Biochemist: The target is an HPr domain-containing protein from Eubacteriales: MYSTTIYIPDLATAKRFVEVAEKYPDITMSIKSDNLEIDPHSIMGVLSLDLNKRLTLETSDMVTDEFKKDLTPFMADPEA

The starting minibinder, 76 residues long, is: SPKEGEAERLSLRAQIEQAEKEGKPKESEKLVYAFAGKVAADNGPSEEEYKETVKWAKEEVKRIKERLAREAAANQ

Modelled complex:
Amino acid sequence: MYSTTIYIPDLATAKRFVEVAEKYPDITMSIKSDNLEIDPHSIMGVLSLDLNKRLTLETSDMVTDEFKKDLTPFMADPEA
Amino acid sequence: SPKEGEAERLSLRAQIEQAEKEGKPKESEKLVYAFAGKVAADNGPSEEEYKETVKWAKEEVKRIKERLAREAAANQ
Repeated sequence: MYSTTIYIPDLATAKRFVEVAEKYPDITMSIKSDNLEIDPHSIMGVLSLDLNKRLTLETSDMVTDEFKKDLTPFMADPEA
Repeated sequence: SPKEGEAERLSLRAQIEQAEKEGKPKESEKLVYAFAGKVAADNGPSEEEYKETVKWAKEEVKRIKERLAREAAANQ
């Protein structure tokens, strides 16, 4: 299981994130926020969340370095 | 505000998914545009972000109709 903190502040970012998720259709993913858990392969799920805060991305399996690189633009700033 | 509209956005998403599962492309289309409008209203977008939301909605409706057409062909 892989888990990281992400931030998706607007529609353009949400669209780019879903495009990344679509590159990996075999990866089972969820985004957790408060009591909610949604599938980020659907932009409607992402846009249903409160985008003013950090979100948790979880996958069911370990992921590749390629996937982690694609996630980099969305990861919460580790220096913040 | 994004927080205050969350329940309605989730409800619209669920309705879109149900309409697609029932094979109702016209209902799915209406609901996708309702969802897009709610997202735009809740997030207070710039003119550019509003246009991007509408563009996304048109593309999503096209994707839904293509999925339903493909499923209909597979069931022949």

What is the site like?

Structural biologist: The target's helices supply hydrophobic L11, I43, M44 and L47, along with K15, E22, G45 and S48. Its strands contribute S33, L36 and I38, and its loops S42, L49, D50 and N52. All structures and binding effects here are computed, not measured.

Biochemist: Call the best binder so far the template. Is binding gained or reduced with the swap R9V?

Structural biologist: Reduced, in the prediction. A long, charged side chain in the binder's first helix becomes short and branched. Neither version has a reliable placement on the target, so contacts cannot explain the loss.

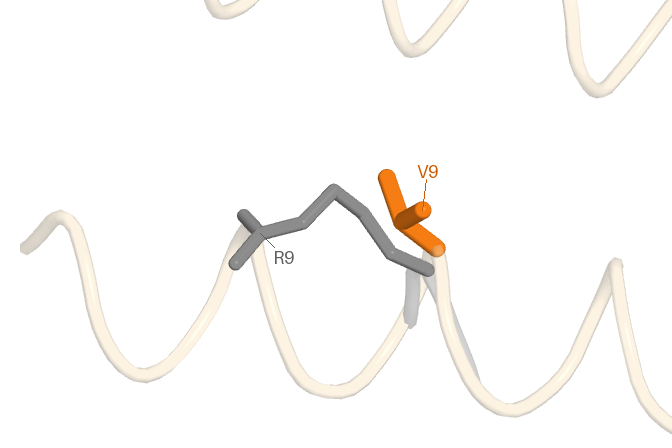
R9V, with the old binder laid onto the new pose, the old side chain gray and the new orange; target residues, otherwise blue, are too distant to draw. In every panel, a dashed line is a polar contact in that particular model; the text follows the consensus of the predictions, so the two can differ.

Biochemist: Would replacing the template with the P45W variant improve our binder?

Structural biologist: Yes, a large predicted improvement. With proline in this binder loop, the pose is uncertain. Tryptophan lies against the target's D10, L11, L47 and L51, and its broad ring probably anchors the binder among those leucines. This variant becomes the template.

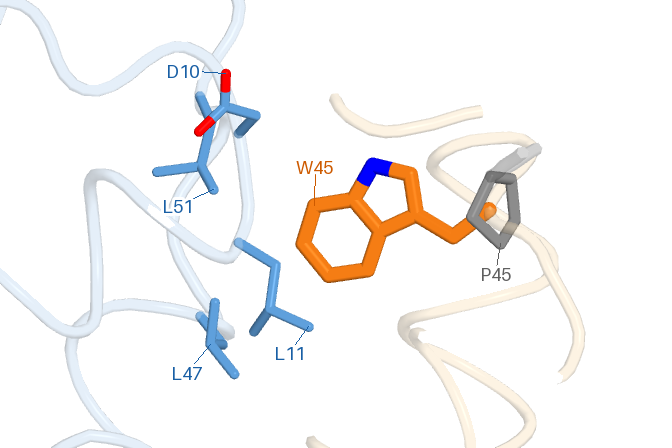
P45W with target residues D10, L11, L47 and L51.

Biochemist: Is this binder improved by P2Y with L10R?

Structural biologist: It appears not; predicted binding worsens sharply. In a binder loop, P2 touches target D50 and N52, while tyrosine keeps only D50. In the first helix, L10 meets target L36 and S48, while arginine keeps only L36. Both positions lose a partner, so either could be responsible.

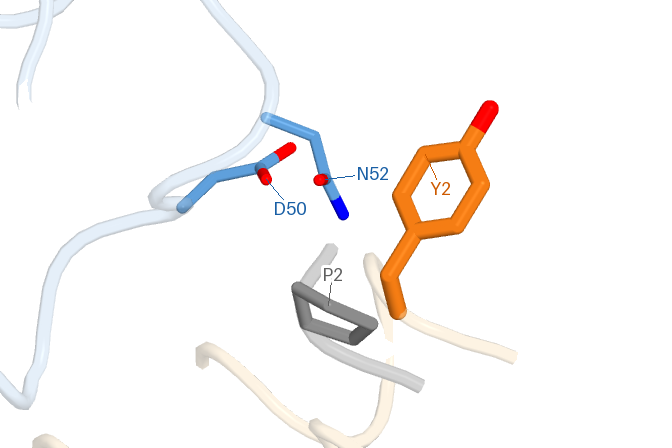
P2Y with target residues D50 and N52.

Biochemist: Is A57F a neutral change as far as binding goes?

Structural biologist: Yes, about neutral as modelled, so the template stays. Alanine in the binder's third helix reaches only target M44, and phenylalanine adds I43 and L47. Binder E6 loses target L49, which might offset the extra packing.

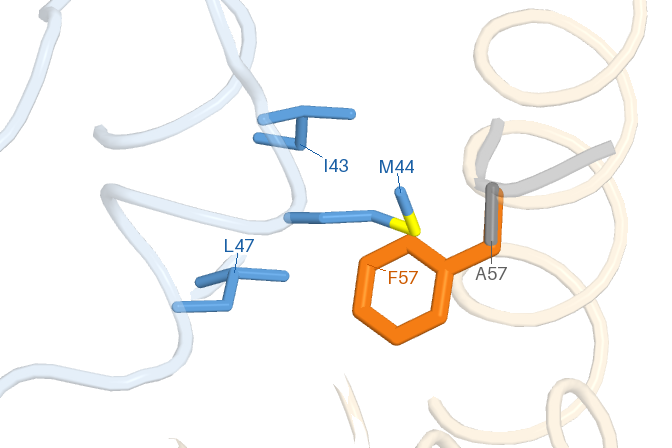
A57F with target residues I43, M44 and L47.

Biochemist: Does the variant combining R13F and A57F outperform the template?

Structural biologist: Yes, it is predicted to, and both swaps enter the template. R13, in the binder's first helix, hydrogen-bonds to target S42 and touches M44. Phenylalanine gives up that bond and covers M44 and G45, while binder F57 again spans target I43, M44 and L47. Since A57F alone is neutral, R13F seems to make the difference, at least alongside F57. Glycine has no side chain, which plausibly leaves room for a flat ring.

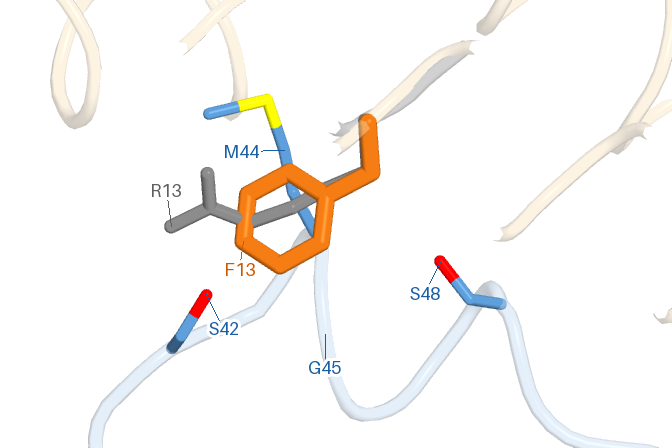
R13F with target residues S42, M44, G45 and S48.

Biochemist: Does F13T with F57V tend to improve or spoil binding?

Structural biologist: It tends to spoil predicted binding. Both smaller side chains keep target M44, but threonine loses G45, and valine loses I43 and L47. Thinner coverage of this patch is a likely cause, though the two swaps cannot be separated.

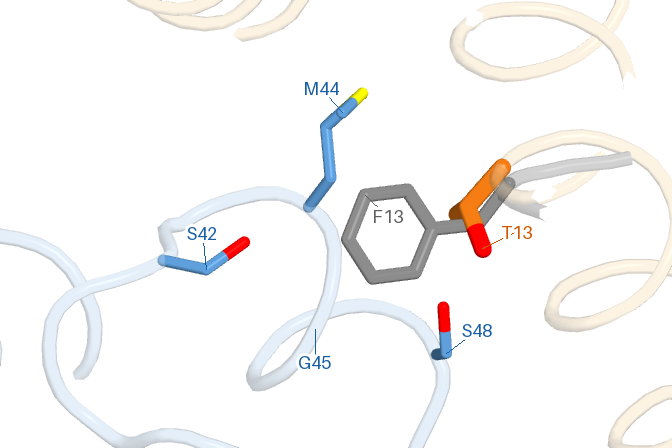
F13T with target residues S42, M44, G45 and S48.

Biochemist: Is binding gained or reduced with I16S?

Structural biologist: Greatly reduced, by prediction. Either residue at this first-helix position only grazes target M44, so direct contact does not explain it. Isoleucine may support the binder's own packing: with serine, binder W45 loses target L47, and binder E49 and T53 lose target L11.

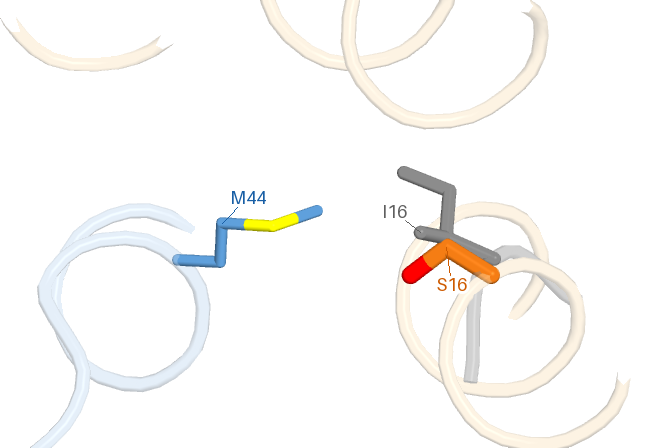
I16S with target residue M44.

Biochemist: Would trading the template for the variant with E49F and F57L be an improvement?

Structural biologist: No, a large predicted setback. In the binder's third helix, E49 rests on target L11, which phenylalanine hardly reaches. Leucine at 57 retains target M44 but drops I43 and L47. Both replacements are hydrophobic, yet both seem to fit less well, and their shares of the loss are unknown.

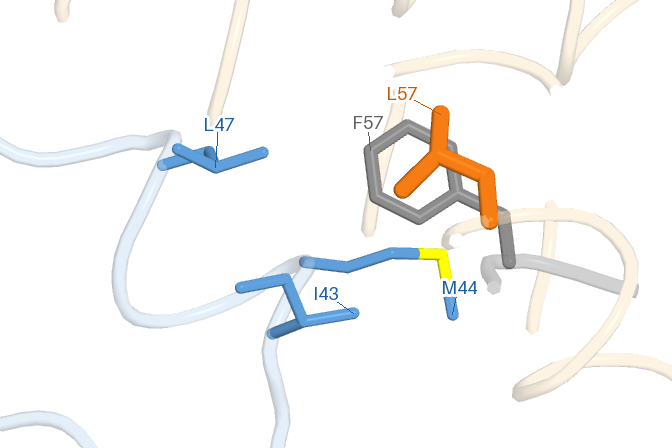
F57L with target residues I43, M44 and L47.

Biochemist: Is the binder improved by F35N?

Structural biologist: It appears not; computed binding worsens. F35, in the binder's second helix, sits against target M44, whereas asparagine only brushes it. A small polar amide is probably poorer cover for methionine. The salt bridge from binder R63 to target E22 also disappears.

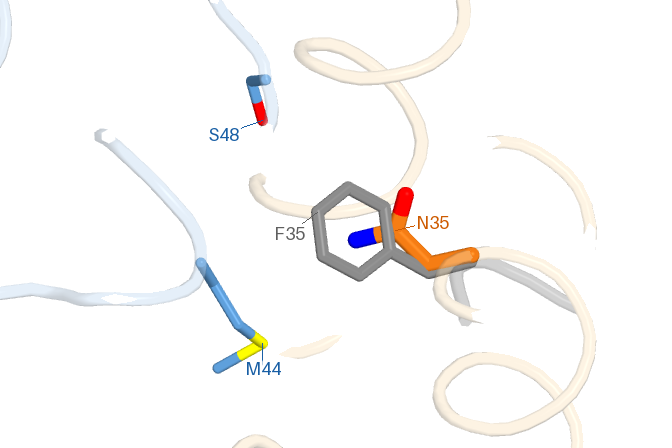
F35N with target residues M44 and S48.

Biochemist: Is E6F neutral for binding?

Structural biologist: No, it is predicted to be highly detrimental. E6, in the binder's first helix, lies along target L36, L49 and D50 and hydrogen-bonds to the D50 backbone. Phenylalanine still touches L49 and D50, but loses L36 and cannot make that bond, which likely helps hold this end in place.

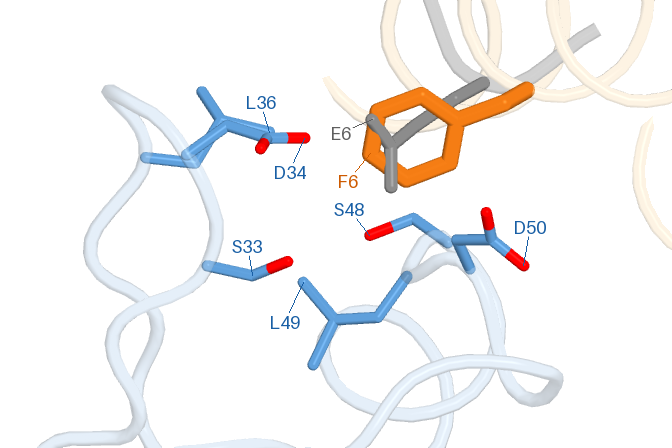
E6F with target residues S33, D34, L36, S48, L49 and D50.

Biochemist: Does the E6Q variant outperform the template?

Structural biologist: No, they are expected to perform alike, and the template keeps E6. Glutamine no longer packs against target D50, but preserves the bond to its backbone and the contacts with L36 and L49. That suggests hydrogen bonding and shape matter more here than negative charge.

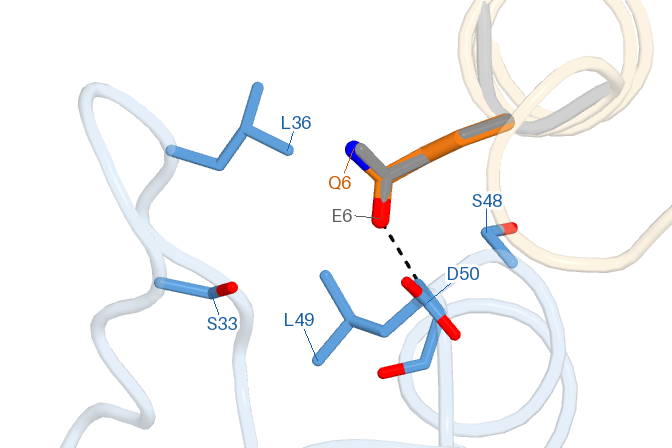
E6Q with target residues S33, L36, S48, L49 and D50.

Biochemist: Does E60F tend to improve or spoil binding?

Structural biologist: It spoils predicted binding badly. From the binder's third helix, E60 hydrogen-bonds to target S42 and to the backbone of I43 and M44. A carboxylate suits the exposed amide groups at the start of a helix. Phenylalanine touches all three residues but bonds to none, which probably explains the loss.

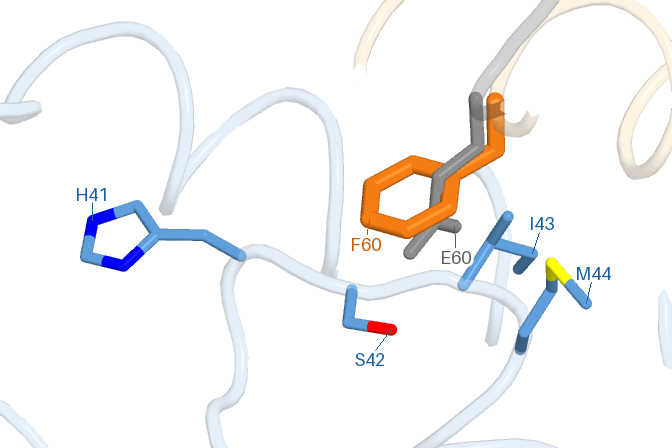
E60F with target residues H41, S42, I43 and M44.

Biochemist: Is binding gained or reduced with R9E?

Structural biologist: Much reduced, as modelled. In this template, binder R9 leans on target S48 and hydrogen-bonds to the backbone of S48 and L49. Glutamate makes no lasting contact, presumably because it is shorter and cannot donate bonds to backbone carbonyls. Binder E6 also loses its bond to target D50.

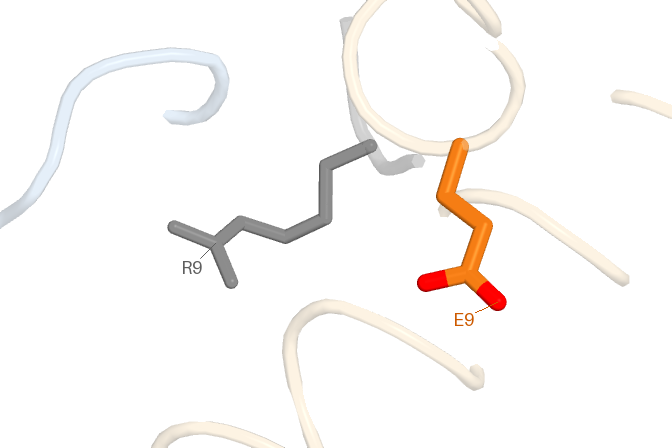
R9E, with the old binder laid onto the new pose and no target residue near enough to draw.

Biochemist: Would moving to the R9I variant improve on the template?

Structural biologist: No, the prediction is a major setback. Isoleucine keeps the contact with target S48 but makes neither of arginine's backbone bonds, and binder E6 again loses its bond to target D50. Packing alone is apparently not enough here.

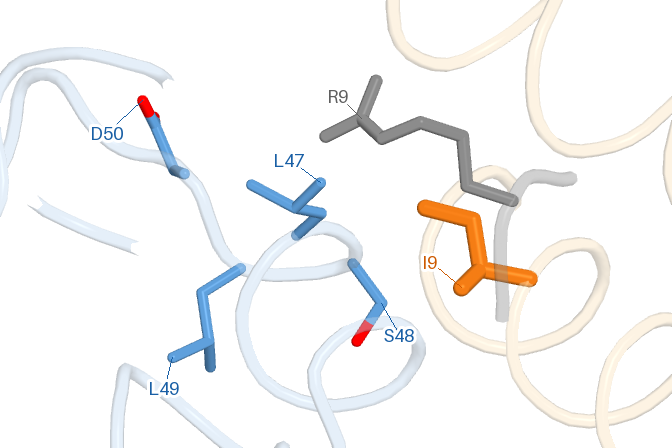
R9I with target residues L47, S48, L49 and D50.

Biochemist: Is the binder improved by W56K?

Structural biologist: It appears not; predicted binding falls steeply. W56, in the binder's third helix, spans target L11, K15 and I43. Lysine keeps only K15, and the binder shifts position. Removing a broad nonpolar surface and putting like charges together could both contribute.

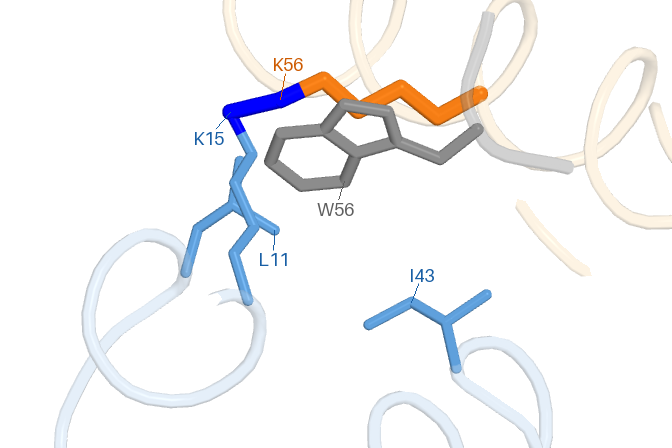
W56K with target residues L11, K15 and I43.

Biochemist: Is F13T with W56I a neutral change?

Structural biologist: No, it is strongly detrimental in the prediction. Threonine again keeps target M44 and loses G45. Isoleucine retains tryptophan's target partners L11, K15 and I43, but binder E60 lets go of target S42. A smaller side chain may touch the same residues without filling the same space, though this pair does not isolate either swap.

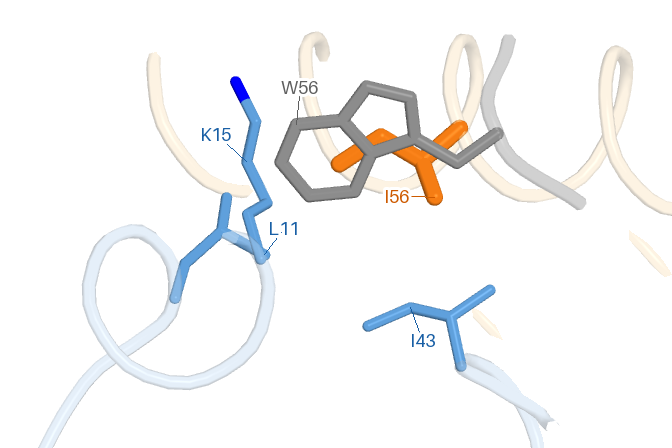
W56I with target residues L11, K15 and I43.

Biochemist: Does the F57H variant outperform the template?

Structural biologist: No, it is predicted to underperform by a wide margin. Histidine keeps target M44 but loses I43 and L47, while binder T53 and W56 lose target L11. Alanine also reaches only M44, yet matches phenylalanine in the earlier template, so the cost may lie in putting a polar ring on a greasy patch.

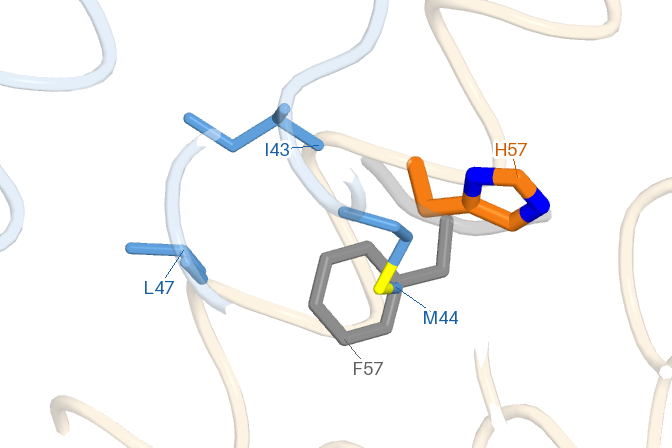
F57H with target residues I43, M44 and L47.

Biochemist: Does F13W with E49S tend to improve or spoil binding?

Structural biologist: It tends to spoil it, as computed. Tryptophan covers target M44 and G45 as phenylalanine does, but serine scarcely reaches target L11, where glutamate rests. Binder R63 also loses its salt bridge to target E22. The shorter side chain, the bulkier ring or both could be at fault.

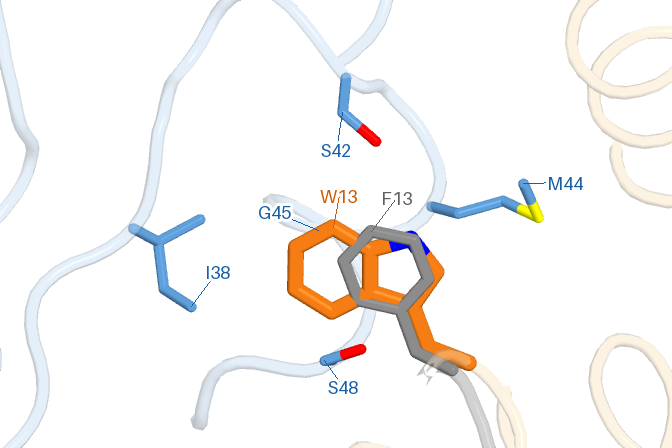
F13W with target residues I38, S42, M44, G45 and S48.

Biochemist: Is binding gained or reduced with E6R?

Structural biologist: Reduced, according to the prediction. Arginine forms salt bridges with target D34 and D50 and keeps L36, but loses L49 and the D50 backbone bond. It also comes near the target's positive K53. The new charge pairs apparently do not repay those costs.

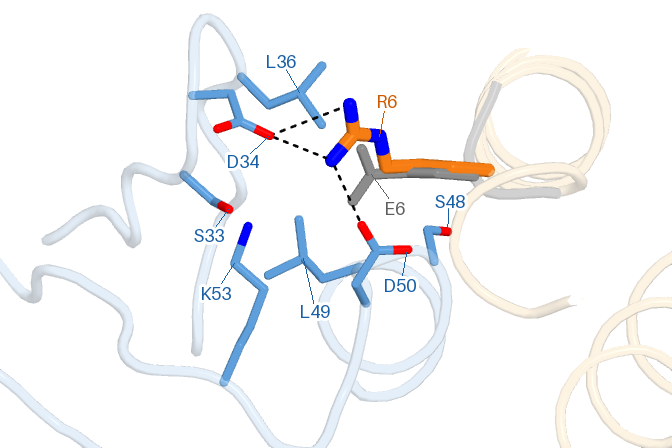
E6R with target residues S33, D34, L36, S48, L49, D50 and K53.

Biochemist: Which design is best overall?

Structural biologist: The one carrying R13F, P45W and A57F. It has a confidently modelled interface and is predicted to bind far better than the start. Its sequence is: SPKEGEAERLSLFAQIEQAEKEGKPKESEKLVYAFAGKVAADNGWSEEEYKETVKWFKEEVKRIKERLAREAAANQ

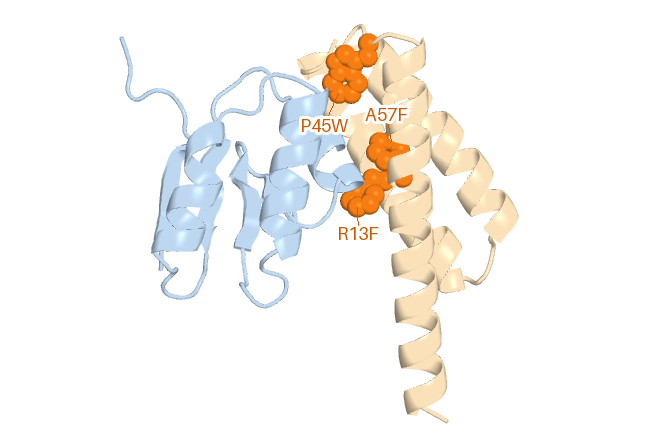
The final complex, with the target pale blue, the binder pale orange and the side chains changed by R13F, P45W and A57F as orange spheres.

Biochemist: What does this target want from a binder?

Structural biologist: The predictions favor aromatic cover over the target's L11, I43, M44, G45 and L47. On the binder, W45 brings the largest gain, F13 adds to it alongside F57, and W56 and F35 are worth keeping. Position 57 accepts alanine or phenylalanine while R13 is present, but with F13 it fares badly as histidine. I16 is favored over serine despite little direct contact.

They also favor hydrogen bonds to the target's backbone: binder E60 to target I43 and M44, binder R9 to target S48 and L49, and glutamate or glutamine at binder position 6 to target D50. Avoid trading those bonds for hydrophobic bulk, or even for salt bridges at position 6, and avoid replacing the aromatic rings with small polar or charged side chains.